Mutating a helical minibinder against S100 beta

The target was the beta (neural) form of the S100 calcium-binding protein of jawed vertebrates.

Target sequence: MTDLETSMATIIAVFHKYAEREGDKHKLKKSELKDLINDELPNLLGHVKDQATLDGLMESLDADGDAECDFQEFMTFVTMVTICCHEF

The binder was a three-helix miniprotein of 89 residues.

Starting design: GEEEEELSEEELRRRILALLADIALRYLARRIRREIERKKGEGATEEVIDRYLRAFEIVFKLRGEKVGNPEKARRAFRRAKRRIREILQ

Folding the sequences together gives this model.
Amino acid sequence: MTDLETSMATIIAVFHKYAEREGDKHKLKKSELKDLINDELPNLLGHVKDQATLDGLMESLDADGDAECDFQEFMTFVTMVTICCHEF
Amino acid sequence: GEEEEELSEEELRRRILALLADIALRYLARRIRREIERKKGEGATEEVIDRYLRAFEIVFKLRGEKVGNPEKARRAFRRAKRRIREILQ
């Protein structure tokens, strides 16, 4: 597997690692998204400690209004982080 | 040669990364456009755009705080926002 293929597989695996912790194992709860950011992206985004920031992020990503983040919404977030790191 | 590779590889890498970022921005704009079309009867087009841009802004804010340069993050976000709005027109 190439580095890019490995990276994509890792992104998918990370989503499931956190989504499968509780309840609906196909979606990320707000707490699971927080844990994902803090444990998997600390070098890019730091730690999300502010509840208003986490609430705002989840509300903005949650297209369906179910207060959870599906894989497509997660990939939208990953896209935003990637763009941010490149632009920065 | 290897010396050519050293100089042109860095430039090629930079150009490839810029192209990938443009593709990613166009993907994000396409997601926004699809949601606008899906929600036309429920809300304003600008409300959908603003929701996506708020998430985007939060990401830049977190990055700026992490690297200790929030002003650079604000400038970078304004550049990205402008490009998204250009694509959406």
């Amino acid at each position: 597997m190439t580095d890019l293929e490995t990276s994509m597989a890792t992104i998918i695996a990370v989503f499931h690692k956190y989504a499968e912790r509780e309840g609906d194992k196909h979606k990320l709860k707000k707490s699971e998204l927080k844990d994902l950011i803090n444990d998997e992206l600390p070098n890019l985004l730091g730690h999300v400690k502010d509840q208003a920031t986490l609430d705002g992020l989840m509300e903005s990503l949650d297209a369906d209004g179910d207060a959870e983040c599906d894989f497509q919404e997660f990939m939208t977030f990953v896209t935003m982080v990637t763009i941010c790191c490149h632009e920065f | 040669g290897e010396e050519e590779e050293e100089l042109s590889e860095e430039e090629l890498r930079r150009r490839i990364l810029a192209l990938l970022a443009d593709i990613a921005l166009r993907y994000l704009a396409r997601r926004i456009r699809r949601e606008i079309e899906r929600k036309k009867g429920e809300g304003a087009t600008e409300e959908v755009i603003d929701r996506y841009l708020r998430a985007f802004e939060i990401v830049f804010k977190l990055r700026g705080e992490k690297v200790g340069n929030p002003e650079k993050a604000r400038r970078a976000f304004r550049r990205a926002k402008r490009r998204i709005r250009e694509i959406l027109q």

The site on the target comprised a largely hydrophobic stretch from Asn43 to Val48, a helix bearing Leu57 and Ser60, and the C-terminal region from Thr76 to Phe88. The binder's second helix lay across the middle, flanked by its first and third. All structures and binding outcomes described here came from computation, and none was measured.

1. Leu28Glu/Ala73Glu was predicted to bind worse than the starting design and was set aside. The binder's Leu28, in helix 1, had rested against target Met80, and its Ala73, in helix 3, against target Phe88. No reliable pose emerged for the candidate, but placing charges against these nonpolar side chains was a plausible cost.

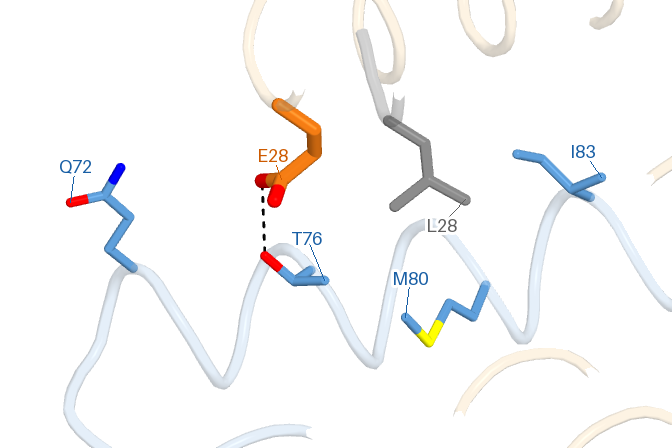
Leu28Glu is shown near target Gln72, Thr76, Met80 and Ile83, with the old side chain in gray, the new one in orange and target residues in blue. Throughout, dashed lines are the polar contacts of just the one model drawn; a bond that most other predictions lack is treated as absent in the text.

2. Tyr27Leu/Arg31Asn/Lys72Leu left predicted binding about the same, and the starting design stayed. In helix 1, Leu27 lost tyrosine's faint contact with target Thr76, and the short Asn31 gave up arginine's hydrogen bond to it. Leu72, in helix 3, met target Phe88 as lysine had. The hydrogen bond therefore seemed dispensable.

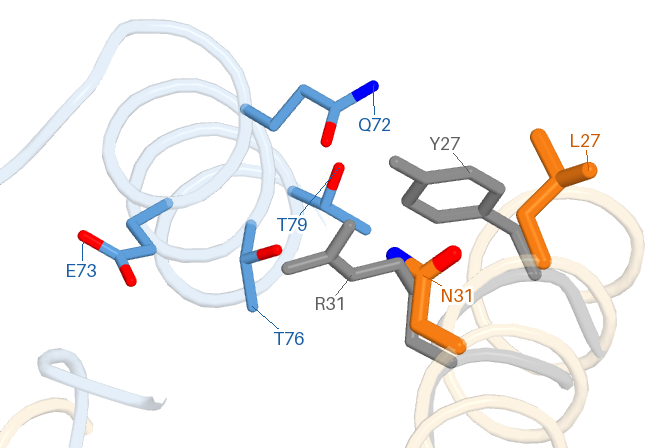
Arg31Asn and Tyr27Leu are shown with target Gln72, Glu73, Thr76 and Thr79.

3. Tyr27Phe/Lys66Glu made little difference to predicted binding and was not kept. The binder's ring at 27 remained peripheral, now grazing target Thr79. In helix 2, Glu66 lost lysine's contact with target Asn43 but still met Leu45 and Gly46, suggesting that this edge did not require a positive charge.

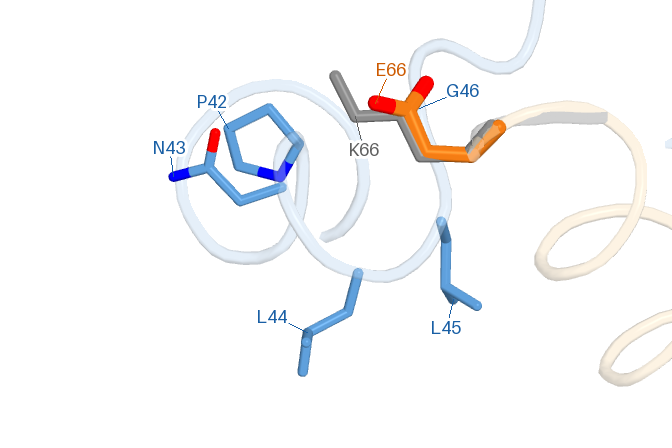
Lys66Glu is shown beside target Pro42, Asn43, Leu44, Leu45 and Gly46.

4. Ala24Leu/Leu28Ile was predicted to strengthen binding and became the best design so far. In helix 1, Ala24 had reached only target Ile83, whereas leucine also covered Thr79 and Thr82. The side chain at binder position 28 shifted from target Met80 to Thr79, and binder Leu17 gained a backbone hydrogen bond to target His86. Fuller nonpolar coverage of this helix probably helped, although neither mutation was tested alone.

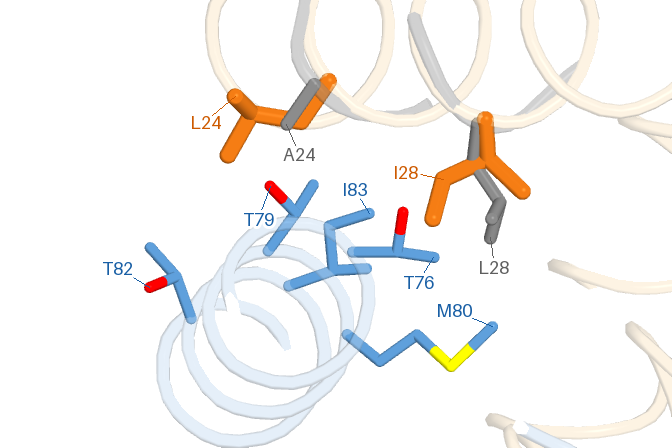
Leu28Ile and Ala24Leu are shown against target Thr76, Thr79, Met80, Thr82 and Ile83.

5. Val59Ile/Phe60Leu/Ala80Val was predicted to bind better, and all three mutations were carried forward. In helix 2, Ile59 added a carbon within the hydrophobic patch that valine had occupied, formed by target Phe77, Met80, Val81 and Cys84. Leu60 retained target Cys84 and Phe88 but released Glu87, which Val80 in helix 3 now reached, as alanine had not. Together they may have made a snugger fit.

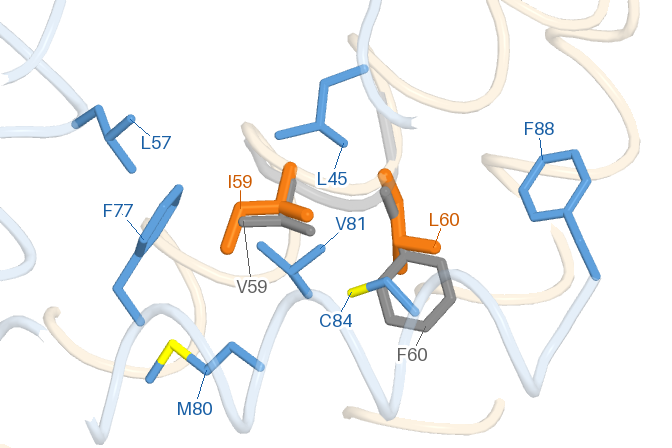
Val59Ile and Phe60Leu are shown among target Leu45, Leu57, Phe77, Met80, Val81, Cys84 and Phe88.

6. For Leu24Tyr/Arg54Glu, predicted binding was far worse, and the candidate was dropped. It had no dependable pose, so any explanation was tentative. Tyrosine may have been too bulky for leucine's place against target Thr79, Thr82 and Ile83. Glu54 also reversed the charge of a helix 2 residue that had touched target Ser60, in an acidic stretch.

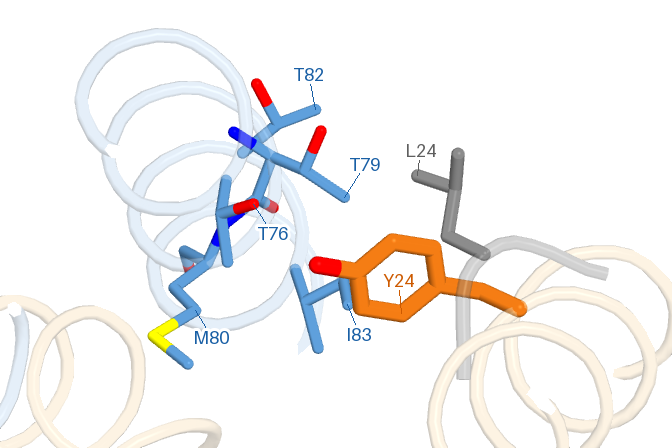
Leu24Tyr is shown laid onto the earlier design's pose, with target Thr76, Thr79, Met80, Thr82 and Ile83.

7. Ala18Gly/Arg38Asp was predicted to bind about as well as the best design so far, which was retained. Both positions lay at the margin. Gly18 brushed target His86 as alanine had, and Asp38 lost only arginine's slight contact with target Ala63 and Asp64. Binder Val80 also slipped off target Glu87 without evident cost.

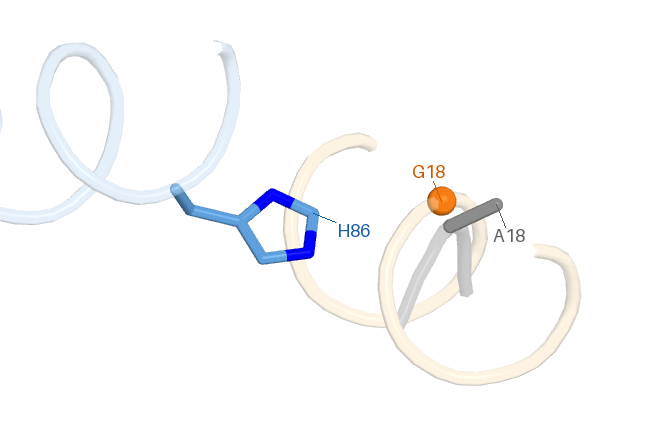
Ala18Gly is shown near target His86.

8. Leu24Ala/Ala55Phe/Leu60Phe was predicted to weaken binding greatly and was rejected. Ala24 surrendered target Thr79 and Thr82, and Phe60 exchanged target Phe88 for Glu87. In helix 2, Ala55 had touched only target Met80, while phenylalanine also reached Leu57, Ser60, Leu61 and Phe77. Yet binder Ile59 lost target Phe77, so the ring may have crowded its neighbors. Its wider reach did not rescue a candidate that also reversed two earlier mutations.

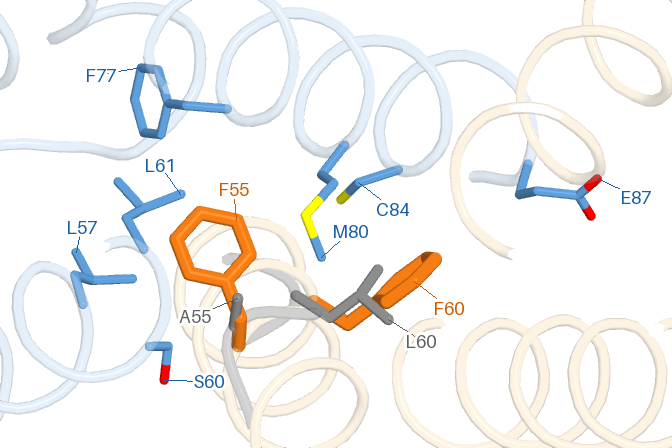
Ala55Phe and Leu60Phe are shown with target Leu57, Ser60, Leu61, Phe77, Met80, Cys84 and Glu87.

9. Arg63Ile, a single mutation in helix 2, was predicted to strengthen binding and was adopted. Arginine had hydrogen-bonded to the backbone of target Leu44 while lying against Cys85 and Phe88. Isoleucine gave up that bond, kept Cys85 and Phe88, and added Leu45 and Cys84. In such nonpolar surroundings, a compact hydrophobic group was apparently worth more than a hydrogen bond made by a charged one.

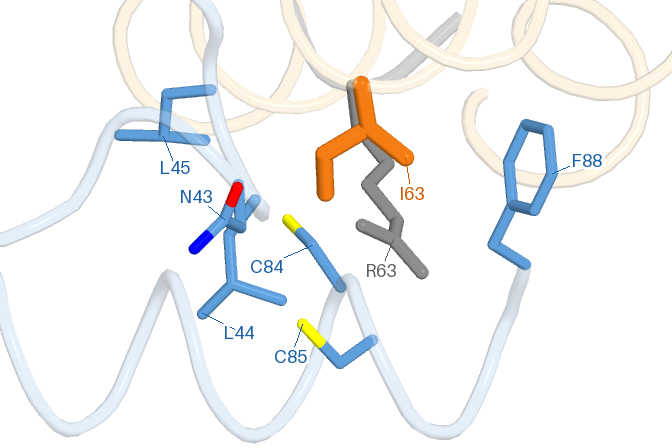
Arg63Ile is shown among target Asn43, Leu44, Leu45, Cys84, Cys85 and Phe88.

10. Leu25Phe/Arg51Asp/Lys72Leu was predicted to bind far worse and was discarded. Phe25, in helix 1, added target Glu87 to leucine's contact with Ile83, and Leu72 stayed against target Phe88, as in candidate 2. The clearest loss was in helix 2, where Arg51 had bonded to the backbone of target Ser60 and reached Ala63. Aspartate scarcely met Ser60, and its charge probably suited the nearby target Glu59 and Asp62 poorly.

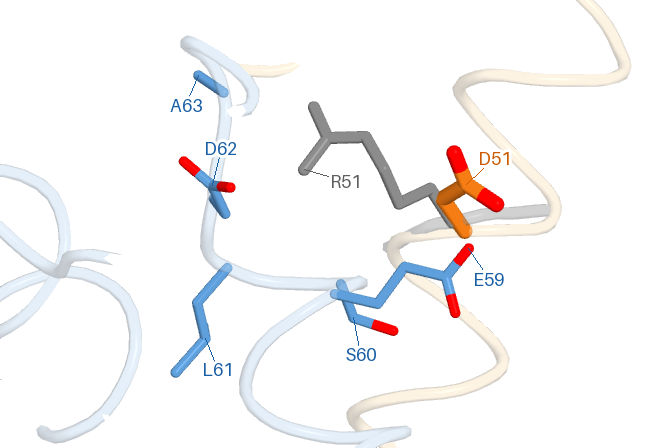
Arg51Asp is shown beside target Glu59, Ser60, Leu61, Asp62 and Ala63.

11. Arg51Tyr/Ala73Glu brought a large drop in predicted binding and was not kept. Tyr51 lost the backbone hydrogen bond and only skimmed target Glu59 and Ser60. Glu73 had little of alanine's contact with target Phe88. Each position had now changed in two unfavorable candidates, casting suspicion on both without separating their effects.

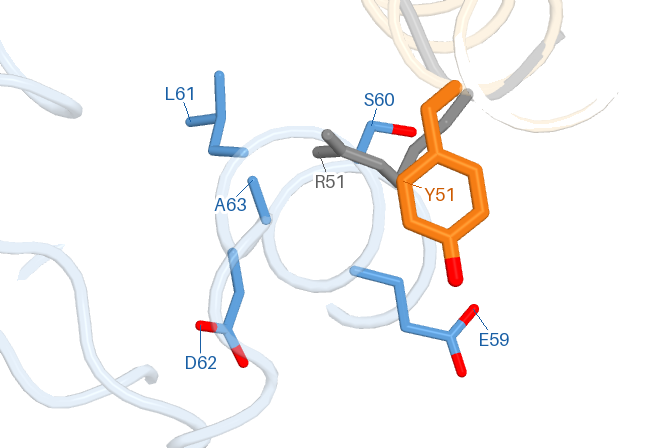
Arg51Tyr is shown with target Glu59, Ser60, Leu61, Asp62 and Ala63.

12. Ile63Leu/Lys66Gln/Arg79Asn was predicted to weaken binding, leaving candidate 9 in place. Leu63 met target Leu44 instead of Leu45 and Cys84. In helix 3, Asn79 was too short to preserve arginine's salt bridge and backbone hydrogen bond with target Glu87. Gln66 gained a hydrogen bond to the backbone of target Gly46, which apparently did not offset these losses.

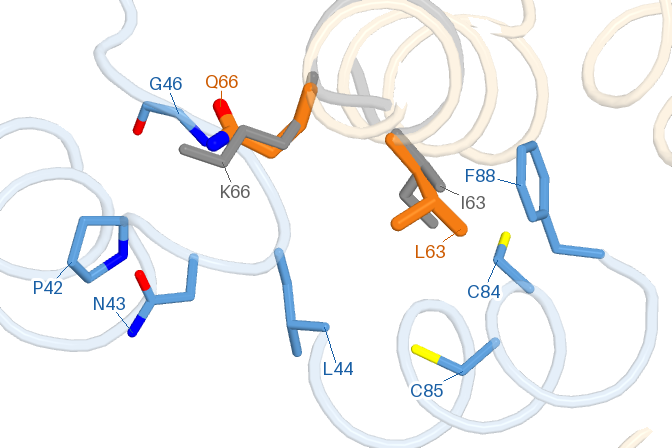
Ile63Leu and Lys66Gln are shown with target Pro42, Asn43, Leu44, Gly46, Cys84, Cys85 and Phe88.

13. With Arg31Lys/Ile58Arg, predicted binding was essentially unchanged, and neither mutation was retained. Lys31 touched target Thr76 without arginine's hydrogen bond. In helix 2, Arg58 preserved isoleucine's contacts with target Gly56 and Leu57, presumably through its aliphatic stem, and bonded to target Ser60. The two changes may have canceled, or both may have mattered little.

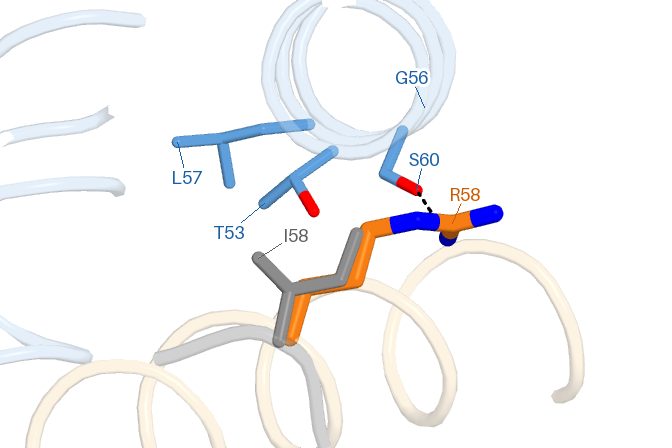
Ile58Arg is shown against target Thr53, Gly56, Leu57 and Ser60.

14. Leu24His/Leu60Phe was predicted to bind worse and was set aside. The more polar His24 held only target Ile83, and binder Ile28 also lost target Thr79. Phe60 again traded target Phe88 for Glu87. Together with candidates 6 and 8, this suggested that leucine's size and flexibility suited both binder positions.

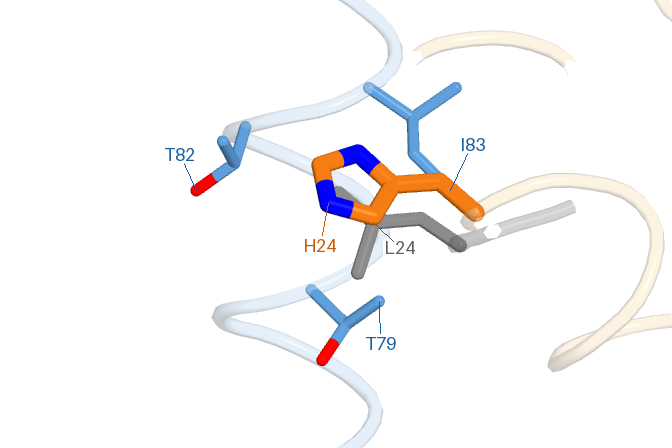
Leu24His is shown near target Thr79, Thr82 and Ile83.

15. Ala21Val/Lys72Arg was predicted to bind better and became the best design so far. In helix 1, Ala21 had only grazed target Glu87, whereas the larger valine settled against His86. Arg72 maintained lysine's contact with target Phe88 and added a hydrogen bond to its backbone. Either change could have improved the hold on the target's C-terminus.

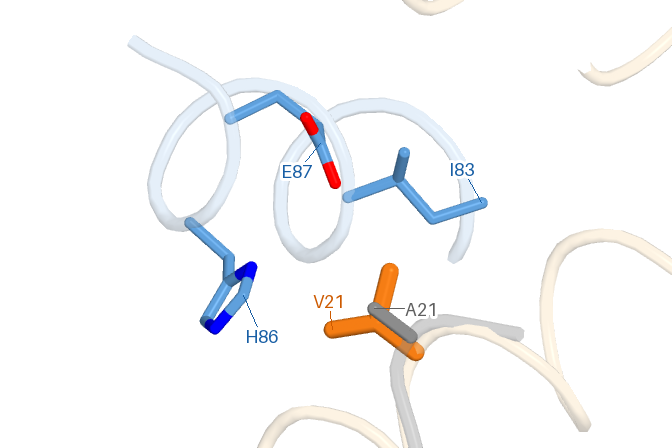
Ala21Val is shown with target Ile83, His86 and Glu87.

16. Ile59Leu/Ala76Lys was predicted to weaken binding sharply and was dropped. Leu59 lost target Phe77 while reaching Leu45 and Leu57. In helix 3, Lys76 bonded to the backbone of target Glu87, which alanine had scarcely touched. However, binder Arg79 lost its own bond to that backbone, binder Arg83 lost its salt bridge to Glu87, and binder Leu60 left target Phe88. Lysine may have displaced better contacts than it supplied, although Leu59 could also have contributed.

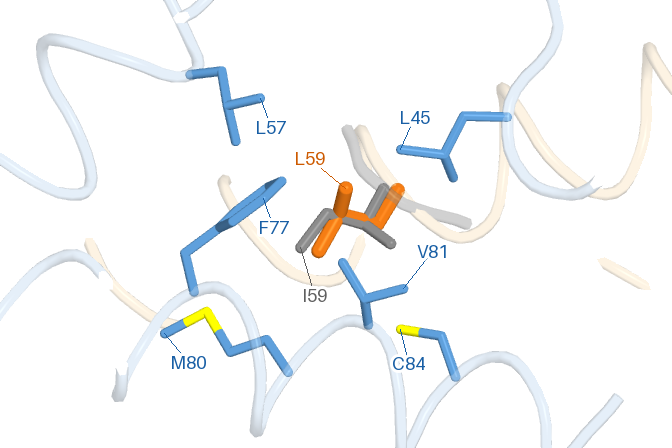
Ile59Leu is shown among target Leu45, Leu57, Phe77, Met80, Val81 and Cys84.

17. Leu25Tyr/Val67Glu was predicted to strengthen binding, and both mutations were kept. Tyr25 preserved leucine's contact with target Ile83 and reached Glu87 with a new hydrogen bond, while binder Arg83 lost its salt bridge there. The phenylalanine in candidate 10 had lacked the hydroxyl for such a bond. Glu67 touched target Phe88 as valine had, so the contacts did not reveal its contribution.

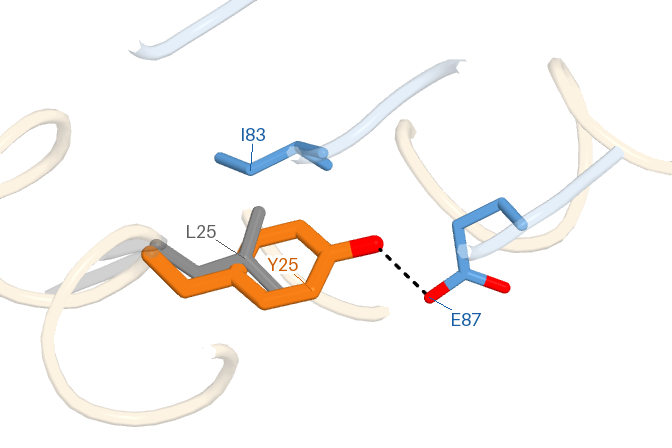
Leu25Tyr is shown beside target Ile83 and Glu87.

18. Tyr52Met/Ala76Asp was predicted to bind far worse and was rejected. Met52, in helix 2, touched target Met80 just as tyrosine had. Asp76 lost most of alanine's contact with target Glu87, and the bond from binder Tyr25 to Glu87 disappeared. Repulsion between carboxylates was plausible, but the result with lysine suggested that position 76 might simply lack room for a larger, charged group.

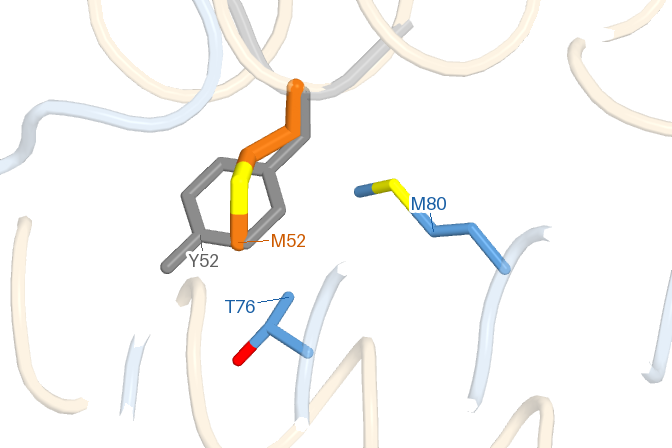
Tyr52Met is shown with target Thr76 and Met80.

Candidate 17 was the best overall. It combined the mutations of candidates 4, 5, 9, 15 and 17, and was predicted to bind far better than the starting design, with a confidently modelled interface.

Final design: GEEEEELSEEELRRRILALLVDILYRYIARRIRREIERKKGEGATEEVIDRYLRAFEIILKLIGEKEGNPERARRAFRRVKRRIREILQ

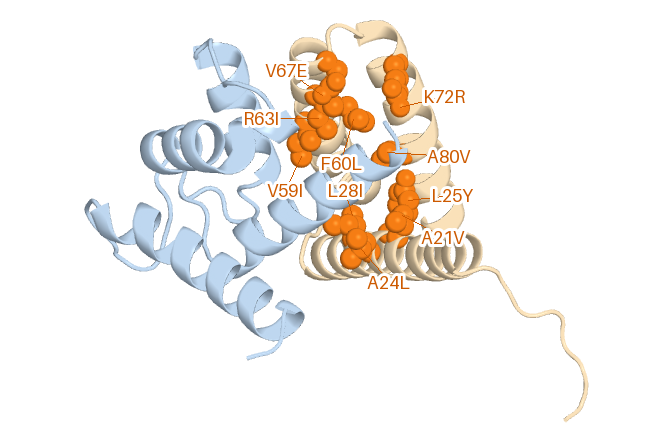
The final complex is shown with the target in pale blue, the binder in pale orange and side chains that differ from the start as orange spheres.

The predictions favored an aliphatic center on the binder: Ile59, Leu60 and Ile63 over the target surface formed by Leu45, Phe77, Met80, Val81, Cys84, Cys85 and Phe88, alongside the unchanged Phe56. On helix 1, they favored Leu24 and Ile28 along the target's Thr79 to Ile83 stretch, and Val21 against target His86. Around this center they favored long hydrogen-bond donors: Arg51 to the backbone of target Ser60, Tyr25 and Arg79 to target Glu87, and Arg72 to the backbone of target Phe88. Binder positions 18, 27, 31, 38 and 58 appeared tolerant.

Only Arg63Ile was tested alone, so the other preferences were inferred from combinations. On that evidence, the predictions argued against rings at binder positions 24, 55 and 60, leucine in place of Ile59 or Ile63, and loss of Arg51 or Arg79. They also disfavored a charge at position 28, and charged replacements for the small alanines at 73 and 76.